# Fitting a minibinder to a thioredoxin-like ferredoxin

We start with an 86-residue minibinder that lays two helices and its N-terminal loop against a thioredoxin-like [2Fe-2S] ferredoxin.

Target: MLFVEVCVGSSCHLKGAPEIVELLQKNIAENHLEDDIVLAGSFCAGKCNRVGVTITVGDTIYTGITKEGFKDFWCDTILPALEKSKEE

Starting design: QFFRYPVARQRELIKRILRRASKKERRRFLALFFNEVMEMARQKGGKRMARRMLRDMKKIFREVPKEKEWEESFSKVKEEIESLLQ

The binder's first helix follows an acidic target loop, Glu34 to Asp36. Its second helix crosses the target's strands, covering Phe3, Val38 and Ala40 and meeting more negative charge at Glu5 and Asp59. The binder's N-terminal loop rests by target Leu39 and Ala40.

Every structure and binding effect here is computed, with nothing measured. Each candidate is made from the running best, initially the starting design, and compared with it.

## 1. R28L

Does R28L reduce the binder's affinity for the target?

Result: Yes, predicted affinity falls sharply. Binder Arg28, on the second helix, lies against target Phe3, forms salt bridges with Glu5 and Asp59, and hydrogen-bonds to the Gly58 backbone. The candidate has no reliable bound structure, but leucine cannot make those polar contacts, and this design probably depends on them to hold that acidic patch.

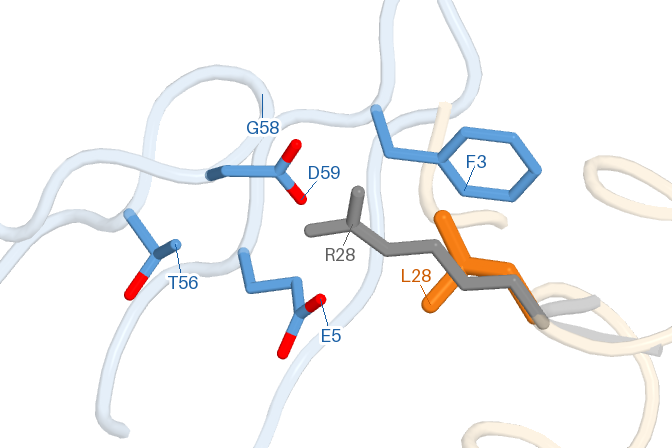
R28L overlaid on the earlier pose, with the old side chain gray, the new one orange, and target Phe3, Glu5, Gly58 and Asp59 blue. Throughout, dashed lines are the polar contacts of just the one model drawn; a bond that most other predictions lack is treated as absent in the text.

## 2. F3Y, L13K and L32M

What happens to binding with F3Y, L13K and L32M together?

Result: It is predicted to go down. Binder Phe3, in the N-terminal loop, rests on target Ala40, whereas tyrosine only grazes Val21. On the first helix, Lys13 keeps leucine's contact with target Glu34 but loses Asp35. On the second, Met32 touches the same residues as leucine. We cannot assign the loss to any one edit.

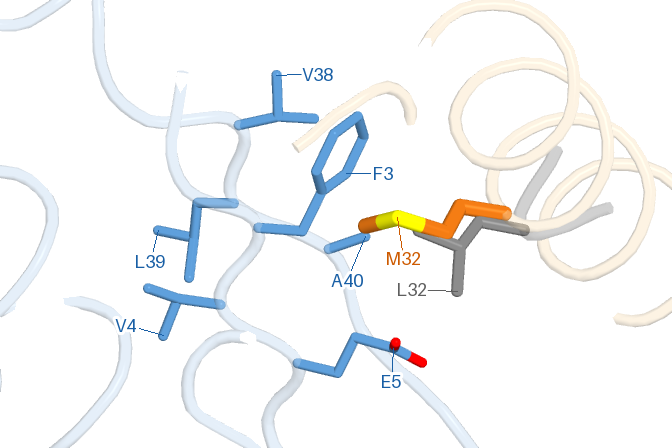
L32M with target Phe3, Glu5, Val38 and Ala40.

## 3. R9H

Does R9H damage binding to the target?

Result: It does; modelled binding suffers. Binder Arg9, on the first helix, forms a salt bridge with target Glu34, while histidine makes no lasting contact. Being shorter and mostly uncharged, it probably cannot engage the carboxylate.

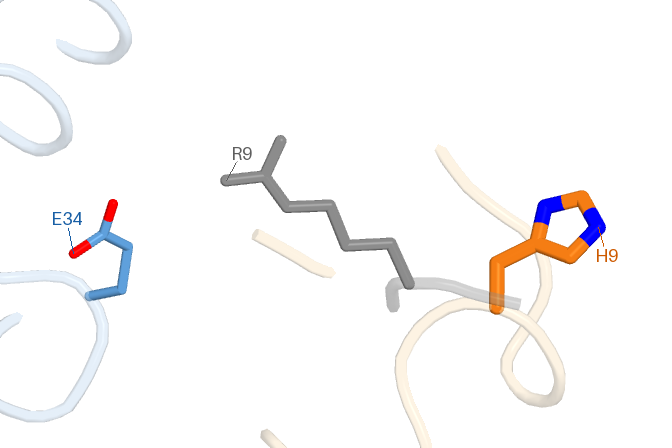
R9H with target Glu34.

## 4. L13E, E25R and R28M

Do L13E, E25R and R28M together tend to improve or spoil binding?

Result: They are predicted to spoil it badly, and the candidate cannot be placed with confidence. Beforehand, binder Leu13 touches target Glu34 and Asp35, binder Glu25 hydrogen-bonds to the target's Met1 backbone, and binder Arg28 pairs with Glu5 and Asp59. Putting an acid beside the acidic loop while removing those salt bridges could be costly, but the individual effects are unresolved.

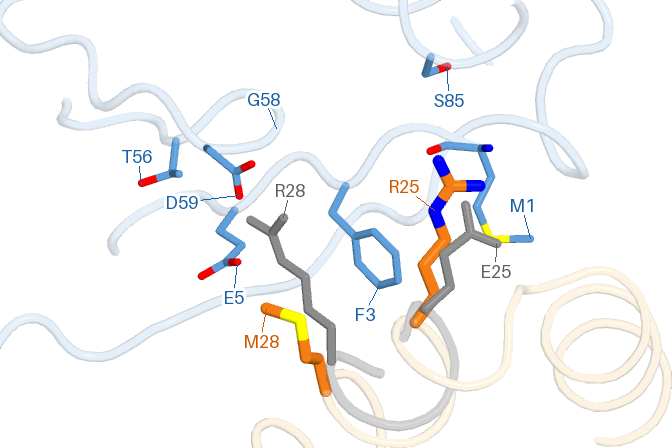
R28M and E25R overlaid on the earlier pose, with target Met1, Phe3, Glu5 and Asp59.

## 5. R20Y

Suppose you are considering ordering R20Y. Should it bind better or worse than the running best?

Result: Much worse; computed binding drops steeply. Binder Arg20, on the first helix, hydrogen-bonds to the backbone of target Asp35 and forms a salt bridge with Asp36. No dependable pose emerges with tyrosine, whose neutral ring is presumably a poor match for this acidic loop.

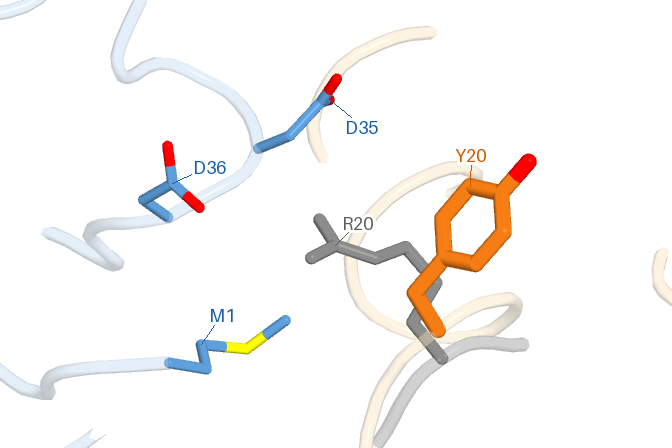
R20Y with target Met1, Asp35 and Asp36.

## 6. Q1F, R4K and A21Y

If Q1F, R4K and A21Y were the only differences from the running best, would binding remain the same?

Result: No, it is expected to decrease greatly. All three positions lie in binder loops: Gln1 touches target Leu39, Arg4 has no regular partner, and Ala21 brushes target Met1. The new rings might crowd the interface, but without a trustworthy pose, these light contacts do not explain so large a loss.

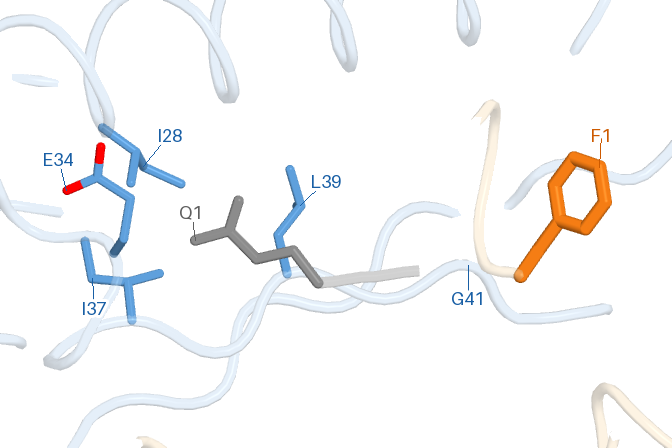
Q1F overlaid on the earlier pose, with target Ile28, Ile37 and Leu39.

## 7. R28Y

Does R28Y reduce affinity for the target?

Result: Yes, predicted affinity decreases sharply, and the binder's placement becomes uncertain. Tyrosine could in principle lie against target Phe3 and donate a hydrogen bond, as arginine does. It brings no positive charge to Glu5 and Asp59, however, which may be decisive in this design.

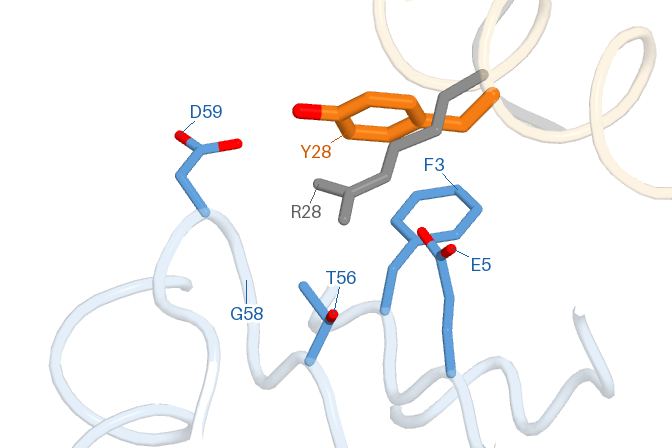
R28Y overlaid on the earlier pose, with target Phe3, Glu5 and Asp59.

## 8. R28H

What happens to binding in the R28H candidate?

Result: It is predicted to go far down, again without a convincing bound structure. Histidine lacks arginine's reach and dependable charge. Like leucine and tyrosine, it probably leaves target Glu5 and Asp59 with no positive partner.

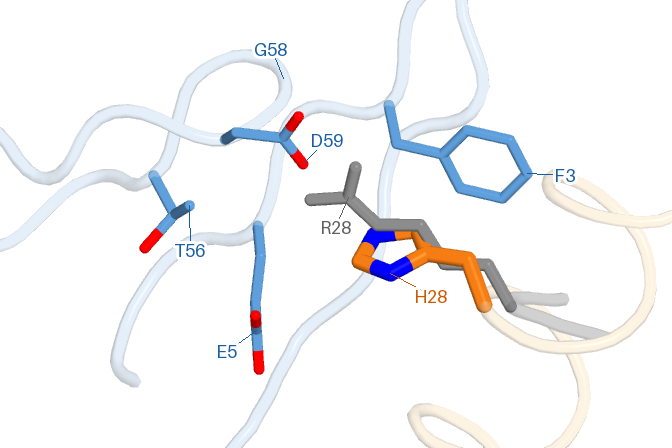
R28H with target Phe3, Glu5 and Asp59.

## 9. L13R

Would you expect L13R to damage binding?

Result: It doesn't; modelled binding improves, and this candidate becomes the running best. Binder Leu13 simply leans on target Glu34 and Asp35. Arginine still touches Glu34 and adds hydrogen bonds to the backbones of Glu34 and Ile37, while binder Ile17 gains contact with Asp35. A long, positive side chain seems better suited than a hydrocarbon to this acidic edge.

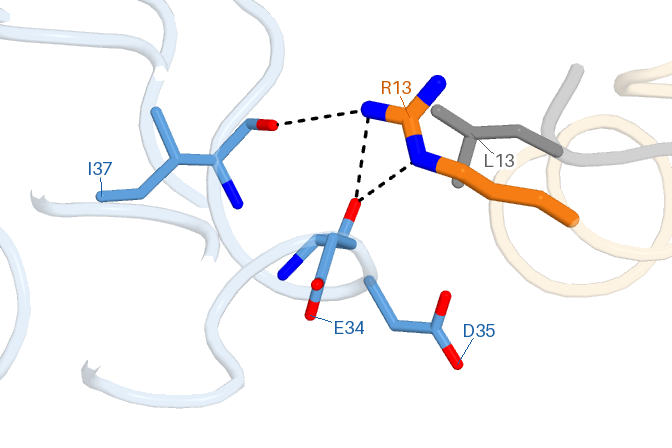
L13R with target Glu34, Asp35 and Ile37.

## 10. A31R, E39M and P65G

Do A31R, E39M and P65G tend to improve or spoil binding?

Result: They are predicted to improve it, and all three join the running best. On the second helix, binder Ala31 has no stable contact, whereas Arg31 forms a salt bridge with target Glu5. Binder Met39 lies against target Phe43 as glutamate does, but offers the ring a nonpolar neighbour. Binder loop position 65 makes no lasting contact either way. The first two edits are plausible contributors, though neither is tested alone.

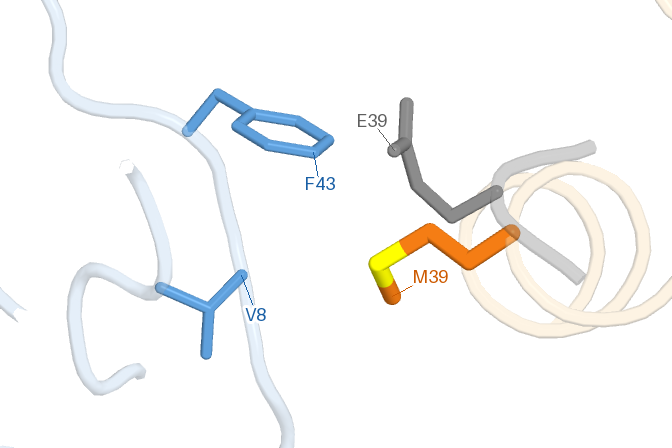
E39M with target Val8 and Phe43.

## 11. F2H, I17M and L32W

Should a candidate carrying F2H, I17M and L32W bind better or worse than the running best?

Result: Far worse; predicted binding drops, and no reliable pose remains. In the running best, binder Phe2 touches target Val8, Ile17 sits against target Met1, Asp35 and Val38, and Leu32 covers target Phe3, Glu5 and Ala40. Tryptophan may be too bulky there, but either of the other edits could also disturb the packing.

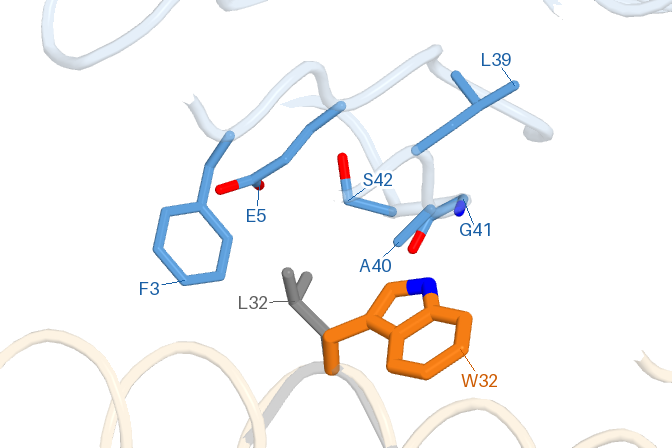
L32W overlaid on the earlier pose, with target Phe3, Glu5 and Ala40.

## 12. I17A

If I17A were the only difference, would binding remain the same?

Result: No, computed binding decreases greatly. Binder Ile17 reaches from the first helix to target Met1, Asp35 and Val38, while alanine only skims Met1. Binder Ala21 also loses its packing against Met1. The branched side chain appears to fill a space that a methyl group cannot.

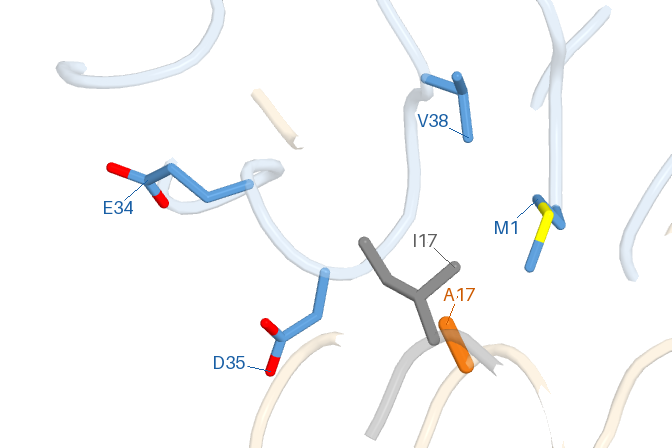
I17A with target Met1, Asp35 and Val38.

## 13. R4F

Does R4F reduce the binder's affinity?

Result: No, predicted affinity increases, and the edit is carried forward. In the N-terminal loop, binder Arg4 hardly reaches target Gln25, whereas phenylalanine settles on Ala40. Other binder residues gain packing too: Gln1 with target Val21, Phe3 with target Leu39, and Arg16 with target Asp35. The ring may help seat the whole loop on this nonpolar surface.

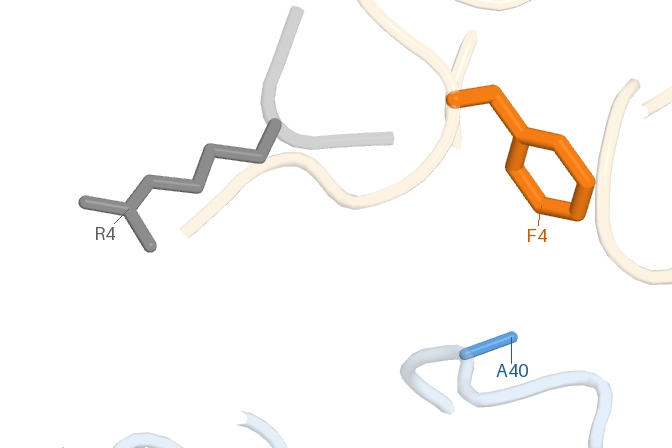
R4F with target Ala40, the old binder overlaid on the new pose.

## 14. R13K

What happens to binding with R13K?

Result: It is predicted to stay about level, so the running best keeps Arg13. Lysine retains contact with target Glu34 but gives up the hydrogen bonds to the Glu34 and Ile37 backbones. Those bonds therefore look dispensable here, and the length and charge that both side chains share may matter more.

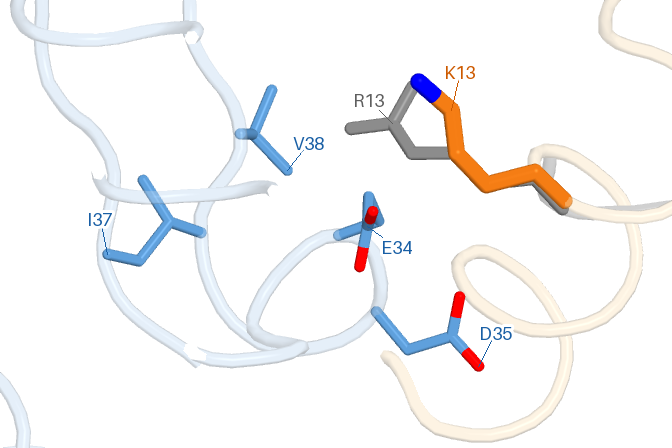
R13K with target Glu34, Asp35 and Ile37.

## 15. F3I, F29V and L32Y

Do F3I, F29V and L32Y damage binding?

Result: They do; modelled binding suffers severely. Binder Ile3 keeps target Leu39 and Ala40 but loses Val21 and Gly41. On the second helix, Val29 keeps target Phe3 but loses Val38. Tyr32 retains leucine's contacts and adds a hydrogen bond to target Glu5, yet binder Arg28 and Arg31 lose their salt bridges to that residue, and binder Phe4 leaves Ala40. Thinner packing and disrupted charge pairing probably outweigh the new bond, though no edit can be singled out.

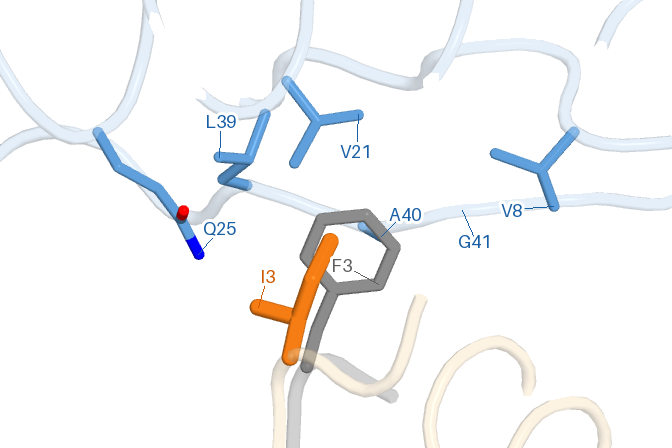
F3I with target Val21, Leu39, Ala40 and Gly41.

## 16. R28M

Does R28M tend to improve or spoil binding?

Result: It is predicted to do neither, and the running best keeps Arg28. Methionine stays against target Phe3 but loses the polar contacts with Glu5, Gly58 and Asp59. Binder Asn35 and Glu36 gain hydrogen bonds to the target's Gly41 backbone, binder Phe4 gains Val38, and binder Met39 loses Val8.

Compare the large losses with leucine, tyrosine and histidine. The binder now carries Arg31, which may satisfy target Glu5 in place of Arg28, and flexible methionine may also fit better. Both the substitution and the surrounding design differ, so we cannot separate these explanations.

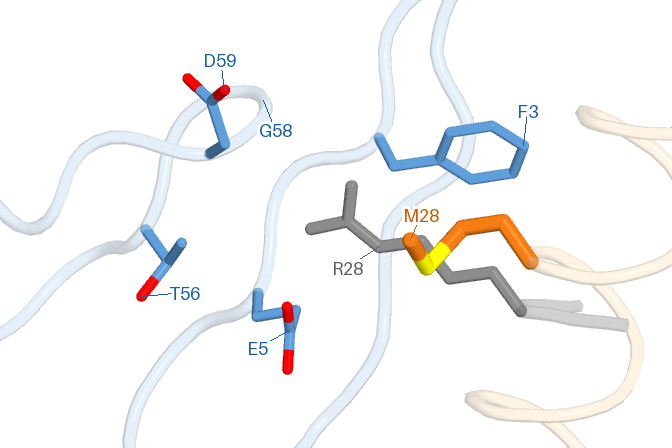
R28M with target Phe3, Glu5, Gly58 and Asp59.

## 17. L32V

If L32V were the only difference from the running best, would binding remain the same?

Result: Yes, it is expected to remain about the same, and Leu32 stays. Valine keeps target Glu5 and Ala40 but no longer reaches target Phe3, while binder Phe4 gains contact with Val38. A somewhat smaller aliphatic side chain seems adequate here.

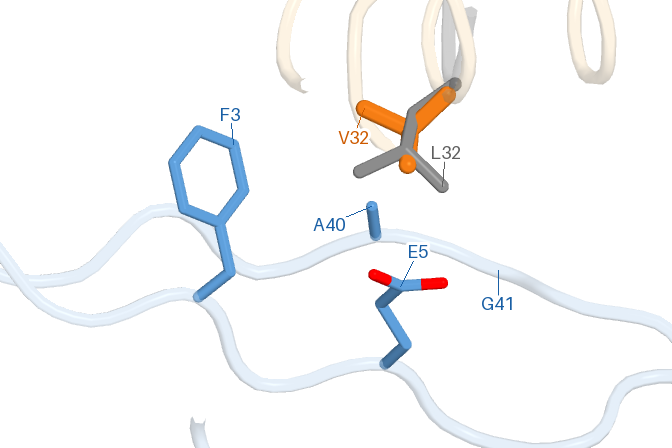
L32V with target Phe3, Glu5 and Ala40.

## What this target wants from a binder

The overall best is candidate 13, which carries R4F, L13R, A31R, E39M and P65G. It is predicted to bind far better than the starting design, with a confidently modelled interface.

Final design: QFFFYPVARQRERIKRILRRASKKERRRFLRLFFNEVMMMARQKGGKRMARRMLRDMKKIFREVGKEKEWEESFSKVKEEIESLLQ

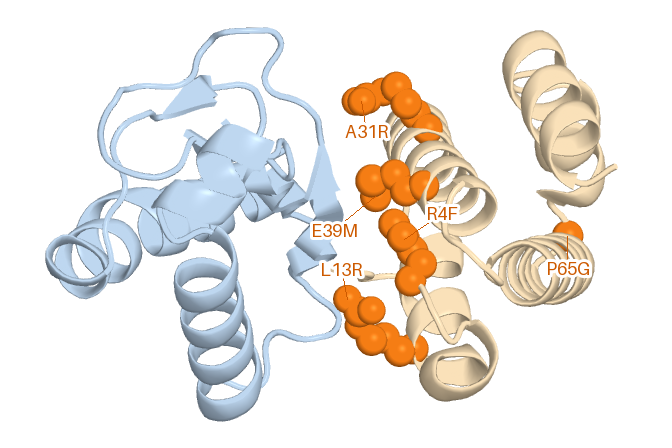
The final complex, with the target pale blue, the binder pale orange, and side chains that differ from the start as orange spheres.

The predictions favor a nonpolar centre flanked by positive charge. Along the target's Glu34 to Asp36 loop, they favor binder Arg20 and either arginine or lysine at position 13, with Arg16 also pairing there. Binder Arg9 is preferred to histidine in the starting design, although it has no steady contact in the final one. At target Glu5 and Asp59, binder Arg28 and Arg31 supply the charge, and methionine at 28 is tolerated in a design that has Arg31.

Between these patches, binder Ile17, Phe29 and Leu32 cover target Met1, Phe3, Val38 and Ala40. The evidence for bulk is clearest at position 17, while 32 also accepts valine. In the binder's N-terminal loop, the predictions favor phenylalanine at position 4, beside the well-packed binder Phe3. Binder Met39 extends the nonpolar contact to target Val8 and Phe43.

They argue against shrinking binder Ile17 to alanine, swapping Arg20 for tyrosine, or leaving target Glu5 without a positive partner. Large aromatics at binder position 32 and smaller residues at 3 and 29 also deserve caution, though that evidence comes only from combined edits.